This site sets a problem of charge and shape. It combines exposed strands, a few aromatic and aliphatic side chains, and a scattering of arginines, so a binder has to cover nonpolar surface while accommodating long, flexible, positive groups. The target is a bacterial protein of the pyridoxamine 5'-phosphate oxidase family.

Target sequence: MGREQWNNEVTTYVDKTRFAVLAYVREDGTPQLRSMGSFVPDGLKLYFSTRKDAAKVGEIGKQERITFFFEHEGQELNQWQNVHLAGPAARVEEGEEYRRAVQLLSERNPRFKERVEKGELPNIQLFRLDTEEVEFLDYGKGFGHVEKVTLRKSETV

Starting minibinder, 84 residues: MVFAGVDLVYDADYFLDYVEELLRDNPNASEARLRRWRSELRAVRAALRQELPESPKDAPEIRALIRRAERAIREVERQLRRLH

Structure prediction before any mutation:
Amino acid sequence: MGREQWNNEVTTYVDKTRFAVLAYVREDGTPQLRSMGSFVPDGLKLYFSTRKDAAKVGEIGKQERITFFFEHEGQELNQWQNVHLAGPAARVEEGEEYRRAVQLLSERNPRFKERVEKGELPNIQLFRLDTEEVEFLDYGKGFGHVEKVTLRKSETV
Amino acid sequence: MVFAGVDLVYDADYFLDYVEELLRDNPNASEARLRRWRSELRAVRAALRQELPESPKDAPEIRALIRRAERAIREVERQLRRLH
Repeated sequence: MGREQWNNEVTTYVDKTRFAVLAYVREDGTPQLRSMGSFVPDGLKLYFSTRKDAAKVGEIGKQERITFFFEHEGQELNQWQNVHLAGPAARVEEGEEYRRAVQLLSERNPRFKERVEKGELPNIQLFRLDTEEVEFLDYGKGFGHVEKVTLRKSETV
Repeated sequence: MVFAGVDLVYDADYFLDYVEELLRDNPNASEARLRRWRSELRAVRAALRQELPESPKDAPEIRALIRRAERAIREVERQLRRLH
């Protein structure tokens, strides 16, 4: 299977996920898990959003590495899949990238689109996950099958 | 599922959208699924109730989210009663 086709399988799985888990480590060493509903894949990169005054905004901005975990509900054991995307996060606050991220999030997320229409963008912080590592668990290729890929920076930027 | 502080207002909205969709799309959901959804909805409602006095600027939104959770719980309970 070619890399581009593999990337498309991962991206499609992420796009079909309704509610993902964000994982990071706080400054005091405590692992933190957050449920996230506002995200969109752009290739293997991920844009995501939260409120600017949320505690996790400051915590995420200080992290060298976060992980997003994607797992669909109702999967059969012999076809089980999940995805981890890991890497640093960067704020997306202005310019063409900001407008693109807003467009992508709006196209995927009706609730996000509604917030934009209500003028709530000034209260929303956008982030980009610059994915450096992908883990794709895919039991359809054999029980316990896991594929791990480490990405070069040019592949995610 | 973990909700914290102000994030709860933003992410609970997306969570409720999802559960509302699941209820619409699965009118014959199993008892096990219905009981799990009820448990998750009750947890979100409890967290929102705890947040309400701590976030007065968000109070109208938090109250609206609580009402949405309560409606979803009532619908889950109605479907559970149908199963006996």

All structures and binding effects here are model predictions, not experimental findings.

The binder approaches mainly with its first helix, which lays Tyr10, Tyr14, Phe15 and Tyr18 against the target, while its acidic residues pair with target arginines and a lysine. Substitutions are always in the binder. Each variant is built on, and compared with, the best design so far, called the incumbent.

## Variant 1

Summary line: phenylalanine 3 to methionine, tyrosine 10 to glutamate and aspartate 17 to arginine. Predicted direction of binding: downward. No reliable placement emerges. In the incumbent, loop residue Phe3 touches target Phe19, Tyr10 hydrogen-bonds to target Ser49 amid broad packing, and Asp17 pairs with target Arg111. Losing the tyrosine ring or reversing that charge could each hurt. The starting design stays.

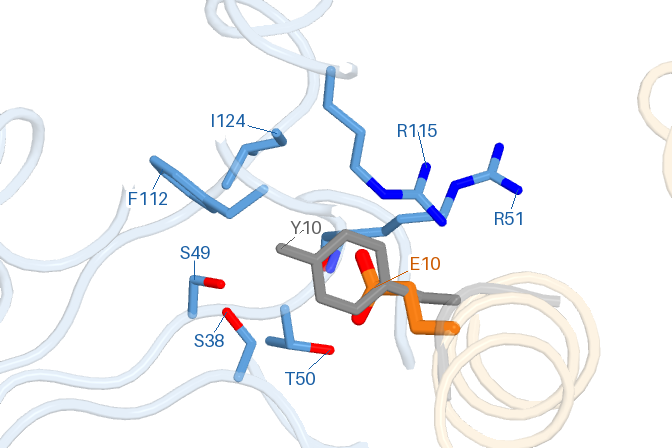
Tyrosine 10 to glutamate, laid onto the earlier pose near target Ser49, Arg51 and Ile124, with the old side chain gray, the new one orange and target residues blue. Each close-up shows one of several predicted models, with close polar atoms joined by dashes; a bond that most other predictions lack is treated as absent in the text.

## Variant 2

Valine 6 to proline with glutamate 51 to tyrosine, computed against the incumbent, is positive for binding. Val6, in the first helix, has no lasting contact, whereas Pro6 rests against target Arg51, Asp53 and Ala54. Binder position 51 stays off the interface. Elsewhere, binder Arg33 and Glu61 gain salt bridges to target Glu73 and Arg115, while Asp17 loses its bridge to target Arg111. The compact proline ring is a plausible contributor, though it is not tested alone. Both substitutions carry forward.

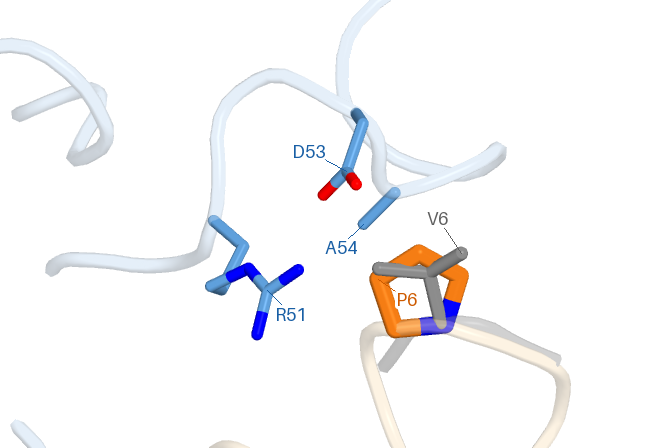
Valine 6 to proline, with target Arg51, Asp53 and Ala54.

## Variant 3

If phenylalanine 3 to methionine and tyrosine 14 to phenylalanine were made together, binding would probably be compromised. The model cannot place this variant with confidence. Phe3 lies against target Phe19 and Ser35, and Tyr14 hydrogen-bonds to target Ser38 and the backbone of Phe112. One substitution removes a ring and the other a hydroxyl, and their effects cannot be separated here.

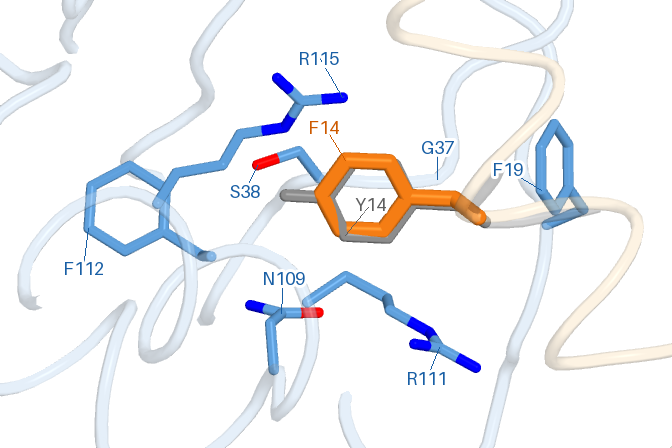
Tyrosine 14 to phenylalanine, near target Gly37, Ser38, Arg111 and Phe112.

## Variant 4

Basically, tyrosine 14 to phenylalanine alone leaves predicted binding where it is. The hydrogen bonds go, but the ring still meets target Gly37, Ser38, Asn109, Arg111 and Phe112. The hydroxyl therefore looks dispensable, which points to the methionine, or the combination, in the previous variant. The incumbent stays.

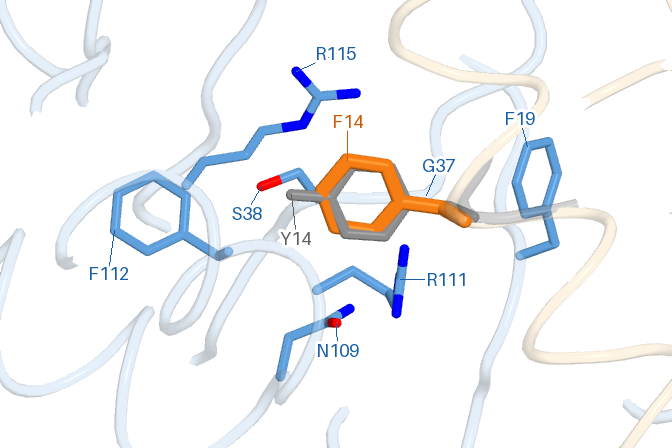
Tyrosine 14 to phenylalanine, with target Ser38, Asn109, Arg111 and Phe112.

## Variant 5

The predicted outcome of alanine 4 to leucine, phenylalanine 15 to glycine and glutamate 21 to isoleucine is a large loss of binding. No trustworthy complex results. Ala4 only grazes target Arg34, but Phe15 covers target Phe19 and Glu21 pairs with target Arg18. Removing both a ring and a charge partner probably costs too much, and glycine may also loosen the helix.

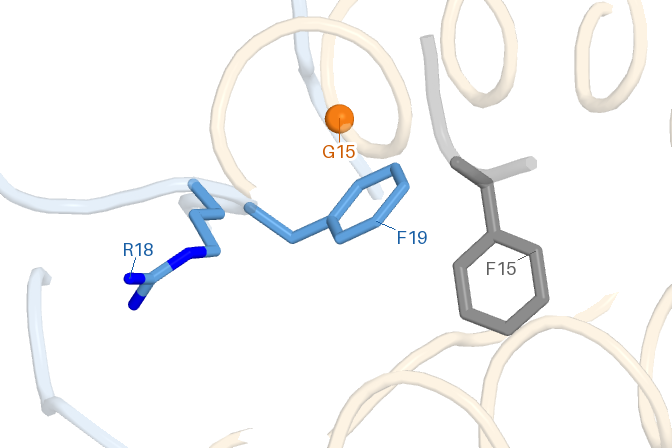
Phenylalanine 15 to glycine, beside target Arg18 and Phe19.

## Variant 6

For modelled binding, aspartate 58 to glutamate with glutamate 61 to threonine is neutral. Both sit in the third helix. The longer acid at 58 keeps the salt bridge to target Arg51. Thr61 lets go of target Arg115, which picks up hydrogen bonds from binder Tyr10 and Tyr14, and target Arg111 trades Asp13 for Asp17 as its partner. These exchanges may offset each other. Neither substitution is kept.

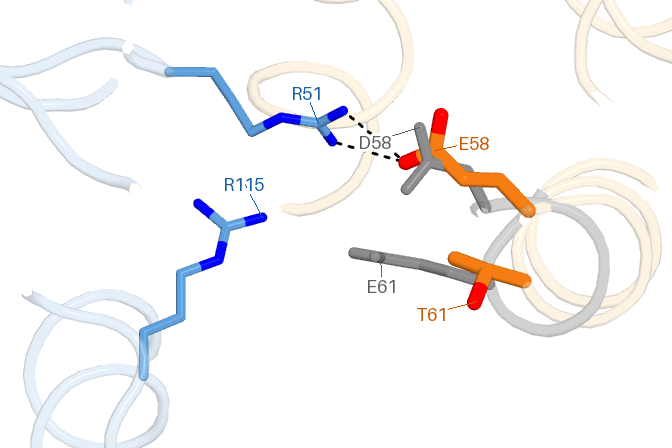
Aspartate 58 to glutamate and glutamate 61 to threonine, with target Arg51 and Arg115.

## Variant 7

Summary line: phenylalanine 15 to tryptophan and glutamate 61 to arginine. Predicted direction of binding: downward. The placement becomes uncertain. The larger ring may fit poorly against target Phe19, and Arg61 puts a positive charge where an acid pairs with target Arg115. Since the previous variant tolerates threonine at 61, repulsion or crowding seems likelier than the lost bridge alone.

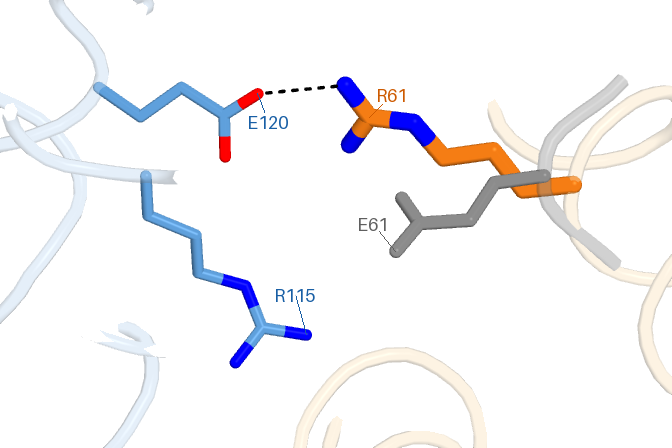
Glutamate 61 to arginine, near target Arg115 and Glu120.

## Variant 8

Computed against the incumbent, phenylalanine 3 to methionine, alanine 4 to glutamate and glutamate 20 to alanine are together strongly positive for binding. Met3 keeps the contacts with target Phe19 and Ser35. Where alanine only brushed target Arg34, Glu4 lies along it and forms a salt bridge. Position 20 makes no lasting contact, and binder Trp37 now reaches target Glu73. The new charge pair is the most inviting explanation, especially as Met3 appears earlier only in losing variants, but nothing isolates it. All three carry forward.

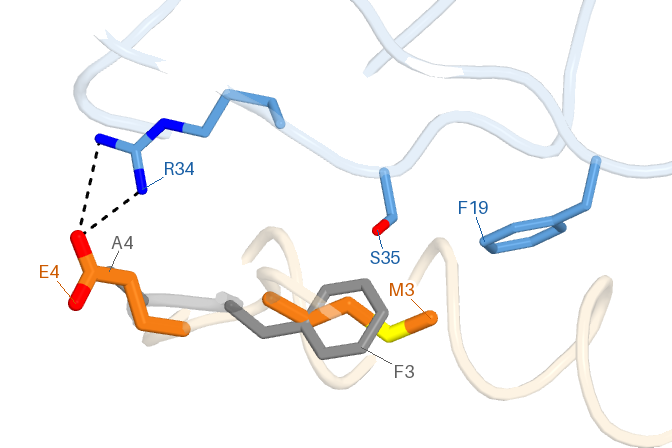
Phenylalanine 3 to methionine and alanine 4 to glutamate, with target Phe19, Arg34 and Ser35.

## Variant 9

If aspartate 7 to leucine and arginine 68 to glutamine were made, binding would probably be severely compromised. No credible pose is found. Asp7, in the first helix, hydrogen-bonds to target Thr50 and pairs with target Lys56, and leucine can do neither. Removing Arg68 should, if anything, relieve repulsion from target Arg111, so suspicion falls on the leucine.

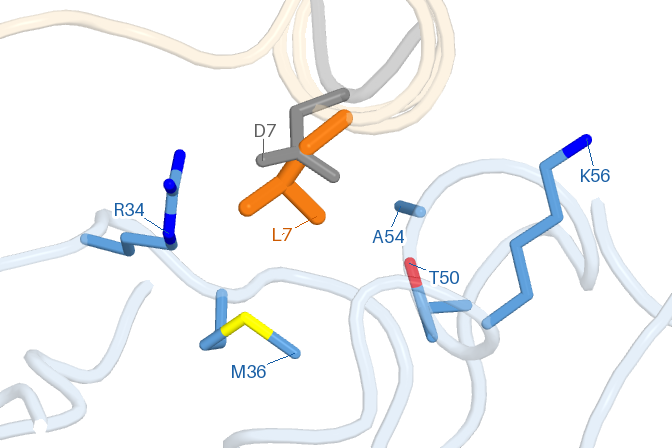
Aspartate 7 to leucine, near target Arg34, Thr50 and Lys56.

## Variant 10

Basically, valine 2 to tyrosine pushes predicted binding upward. This loop residue already hydrogen-bonds through its backbone to target Ser35 and touches target Leu33 and Arg34. Tyrosine keeps all of that and extends to target Val21, probably covering nonpolar strand surface beyond the reach of valine. Binder Asp11 also gains contact with target Phe19, while Met3 leaves Ser35. Tyr2 joins the incumbent.

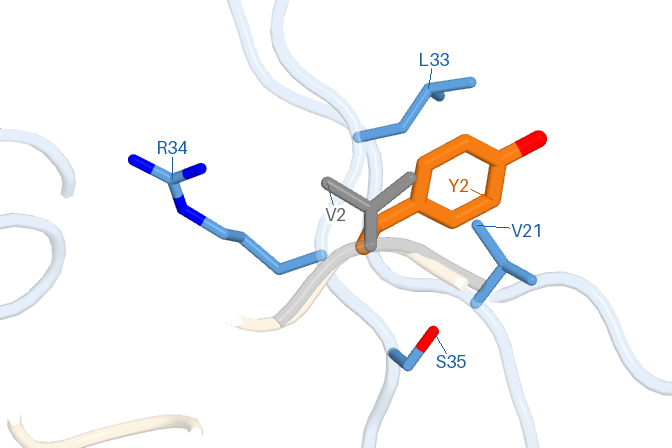
Valine 2 to tyrosine, with target Val21, Leu33, Arg34 and Ser35.

## Variant 11

The expected outcome of aspartate 11 to serine, tyrosine 14 to lysine and phenylalanine 15 to tyrosine is a large loss of binding. The model settles on no dependable arrangement. Asp11 hydrogen-bonds to the backbone of target Gly37, which serine may be too short to reach, and Phe15 meets target Phe19. Lys14 replaces a well-packed ring with a positive charge near target Arg111, a likely liability, although the causes are entangled.

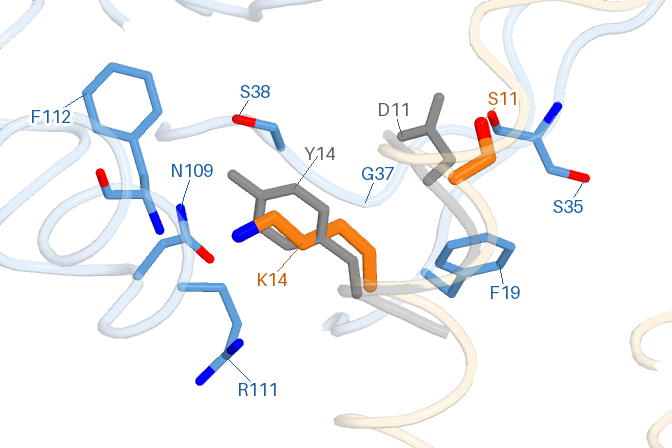
Tyrosine 14 to lysine and aspartate 11 to serine, laid onto the earlier pose near target Phe19, Gly37 and Arg111.

## Variant 12

For predicted binding, tyrosine 10 to glutamate, tyrosine 14 to phenylalanine and glutamate 21 to aspartate are together highly detrimental. Again the pose is unreliable. Phe14 is tolerated alone in variant 4, and Asp21 keeps the charge that faces target Arg18. Glu10, shared with variant 1, is the main suspect, since it cannot replace a ring that spans target Ser49, Thr50, Arg51, Arg115 and Ile124.

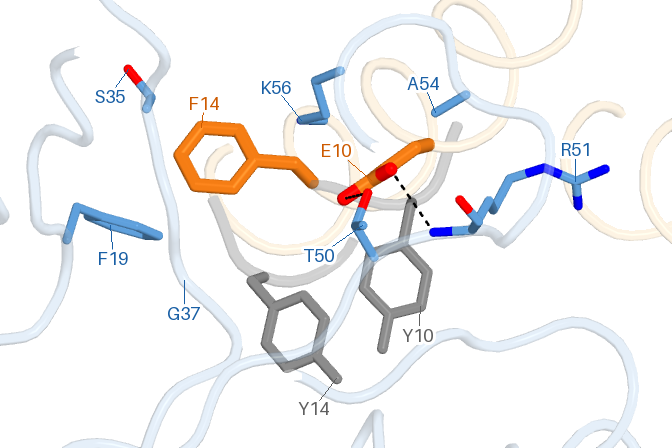
Tyrosine 10 to glutamate and tyrosine 14 to phenylalanine, with target Phe19, Gly37, Thr50 and Arg51.

## Variant 13

Summary line: tyrosine 14 to phenylalanine and glutamate 54 to arginine. Predicted direction of binding: none. The ring again holds its place without the hydrogen bond to target Ser38. Binder position 54, in the second helix, has no lasting target contact with either charge. Asp11 slips off target Phe19 at no evident cost. The incumbent stays.

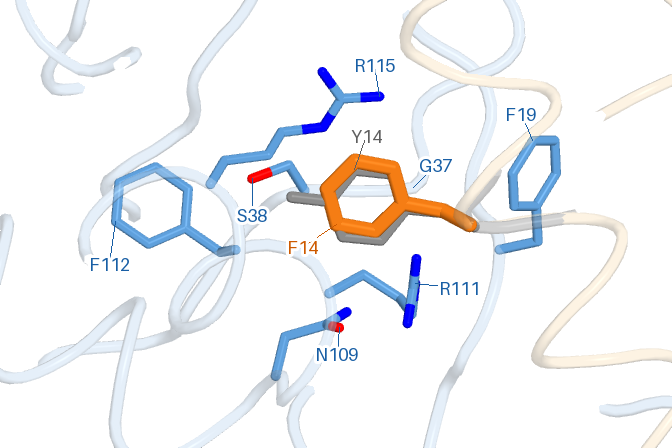
Tyrosine 14 to phenylalanine, among target Gly37, Ser38, Arg111 and Phe112.

## Variant 14

Glutamate 4 to arginine with phenylalanine 15 to tyrosine, computed against the incumbent, is negative for binding. The salt bridge to target Arg34 gives way to neighbouring positive charges, while Tyr15 still touches target Phe19. Repulsion is the natural reading, and it fits the gain seen with Glu4, though the added hydroxyl may contribute.

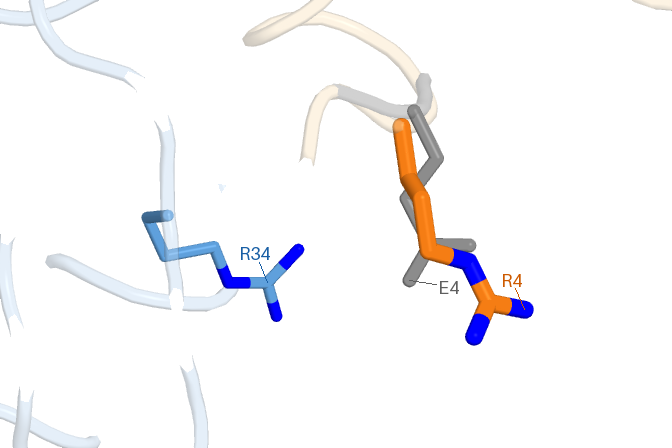
Glutamate 4 to arginine, next to target Arg34.

## Variant 15

If phenylalanine 15 to valine were made, binding would probably be badly compromised. Valine still touches target Phe19, but binder Met3 loses that residue and Tyr2 loses target Val21 and Arg34. The phenyl ring thus seems to support a cluster that also seats the N-terminal loop. A small, branched side chain, less comfortable in a helix, apparently cannot do the same.

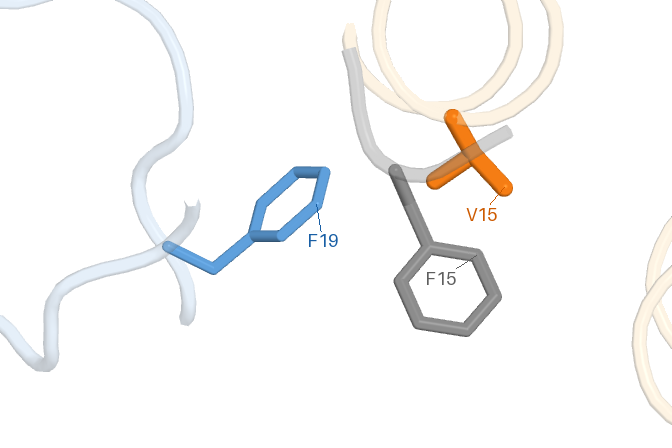
Phenylalanine 15 to valine, against target Phe19.

## Variant 16

Basically, tyrosine 2 to tryptophan with arginine 33 to asparagine pushes predicted binding downward. Trp2 meets the same target residues as tyrosine. In the second helix, Asn33 gives up the salt bridge to target Glu73, and binder Trp37 loses Glu73 too. Asp11 leaves target Phe19, while Met3 regains target Ser35. The weakened hold on Glu73 may explain the decline, though the bulkier ring cannot be excluded.

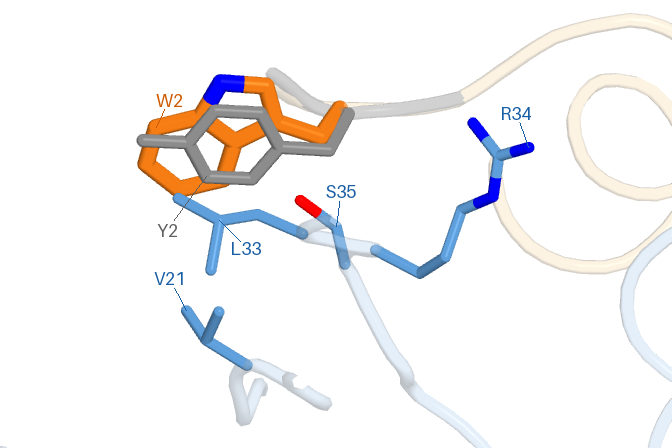
Tyrosine 2 to tryptophan, with target Val21, Leu33, Arg34 and Ser35.

## Variant 17

The modelled outcome of alanine 12 to glycine with tyrosine 14 to phenylalanine is a gain in binding. Position 12, in the first helix, has no lasting target contact before or after. Phe14 keeps its packing without the hydrogen bond to target Ser38, and binder Asp7 loses its links to target Arg34 and Thr50. Earlier neutral results with Phe14 hint at a role for the glycine or the pairing, but the contacts do not explain the gain. Both carry forward.

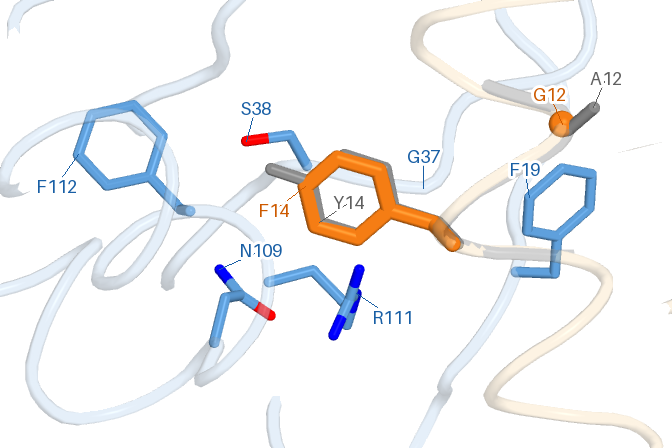
Tyrosine 14 to phenylalanine and alanine 12 to glycine, with target Gly37, Ser38, Arg111 and Phe112.

## Variant 18

For predicted binding, tyrosine 18 to phenylalanine with glutamate 21 to aspartate is neutral. Binder Phe18 still lies against target Arg18 and Phe19, and the shorter acid still pairs with Arg18. Ring and charge appear to matter more here than hydroxyl or length. The incumbent stays.

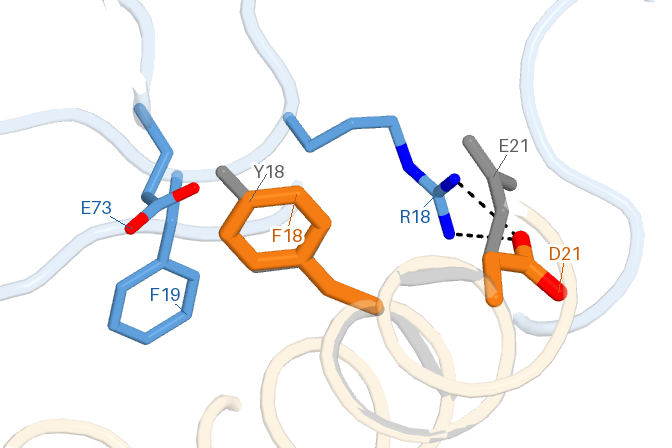
Tyrosine 18 to phenylalanine and glutamate 21 to aspartate, near target Arg18, Phe19 and Glu73.

## What the predictions favor

The best design overall is variant 17, predicted to bind far better than the start and with a confidently modelled interface. It carries Tyr2, Met3, Glu4, Pro6, Gly12, Phe14, Ala20 and Tyr51.

Final sequence: MYMEGPDLVYDGDFFLDYVAELLRDNPNASEARLRRWRSELRAVRAALRQYLPESPKDAPEIRALIRRAERAIREVERQLRRLH

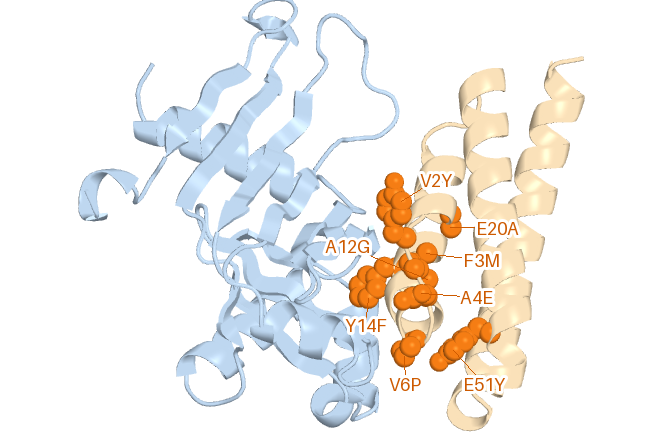
The final complex, with the target pale blue, the binder pale orange and side chains that differ from the start as orange spheres.

The predictions favor an aromatic face on the first helix: tyrosine at 10 against target Ser49 and Ile124, phenylalanine at 15 against target Phe19, and a ring at 14 and 18, where the hydroxyl is optional. Near the N-terminus they favor tyrosine at 2, reaching target Val21 while its backbone bonds to Ser35, and they accommodate proline at 6.

Around these rings, the favored designs meet the target's positive charges with acids: binder Glu4 for target Arg34, Asp7 for Lys56, Asp13 for Arg111 and Arg115, an acid at 21 for Arg18, and one at 58 for Arg51. Target Glu73 is met instead by binder Arg33 and Arg36.

The clearest thing to avoid is shrinking Phe15. On evidence from combined substitutions, the predictions also disfavor charged replacements for the rings at 10 and 14, a hydrophobic residue at 7, and arginine at 4, 17 or 61, where it would face the target's own arginines.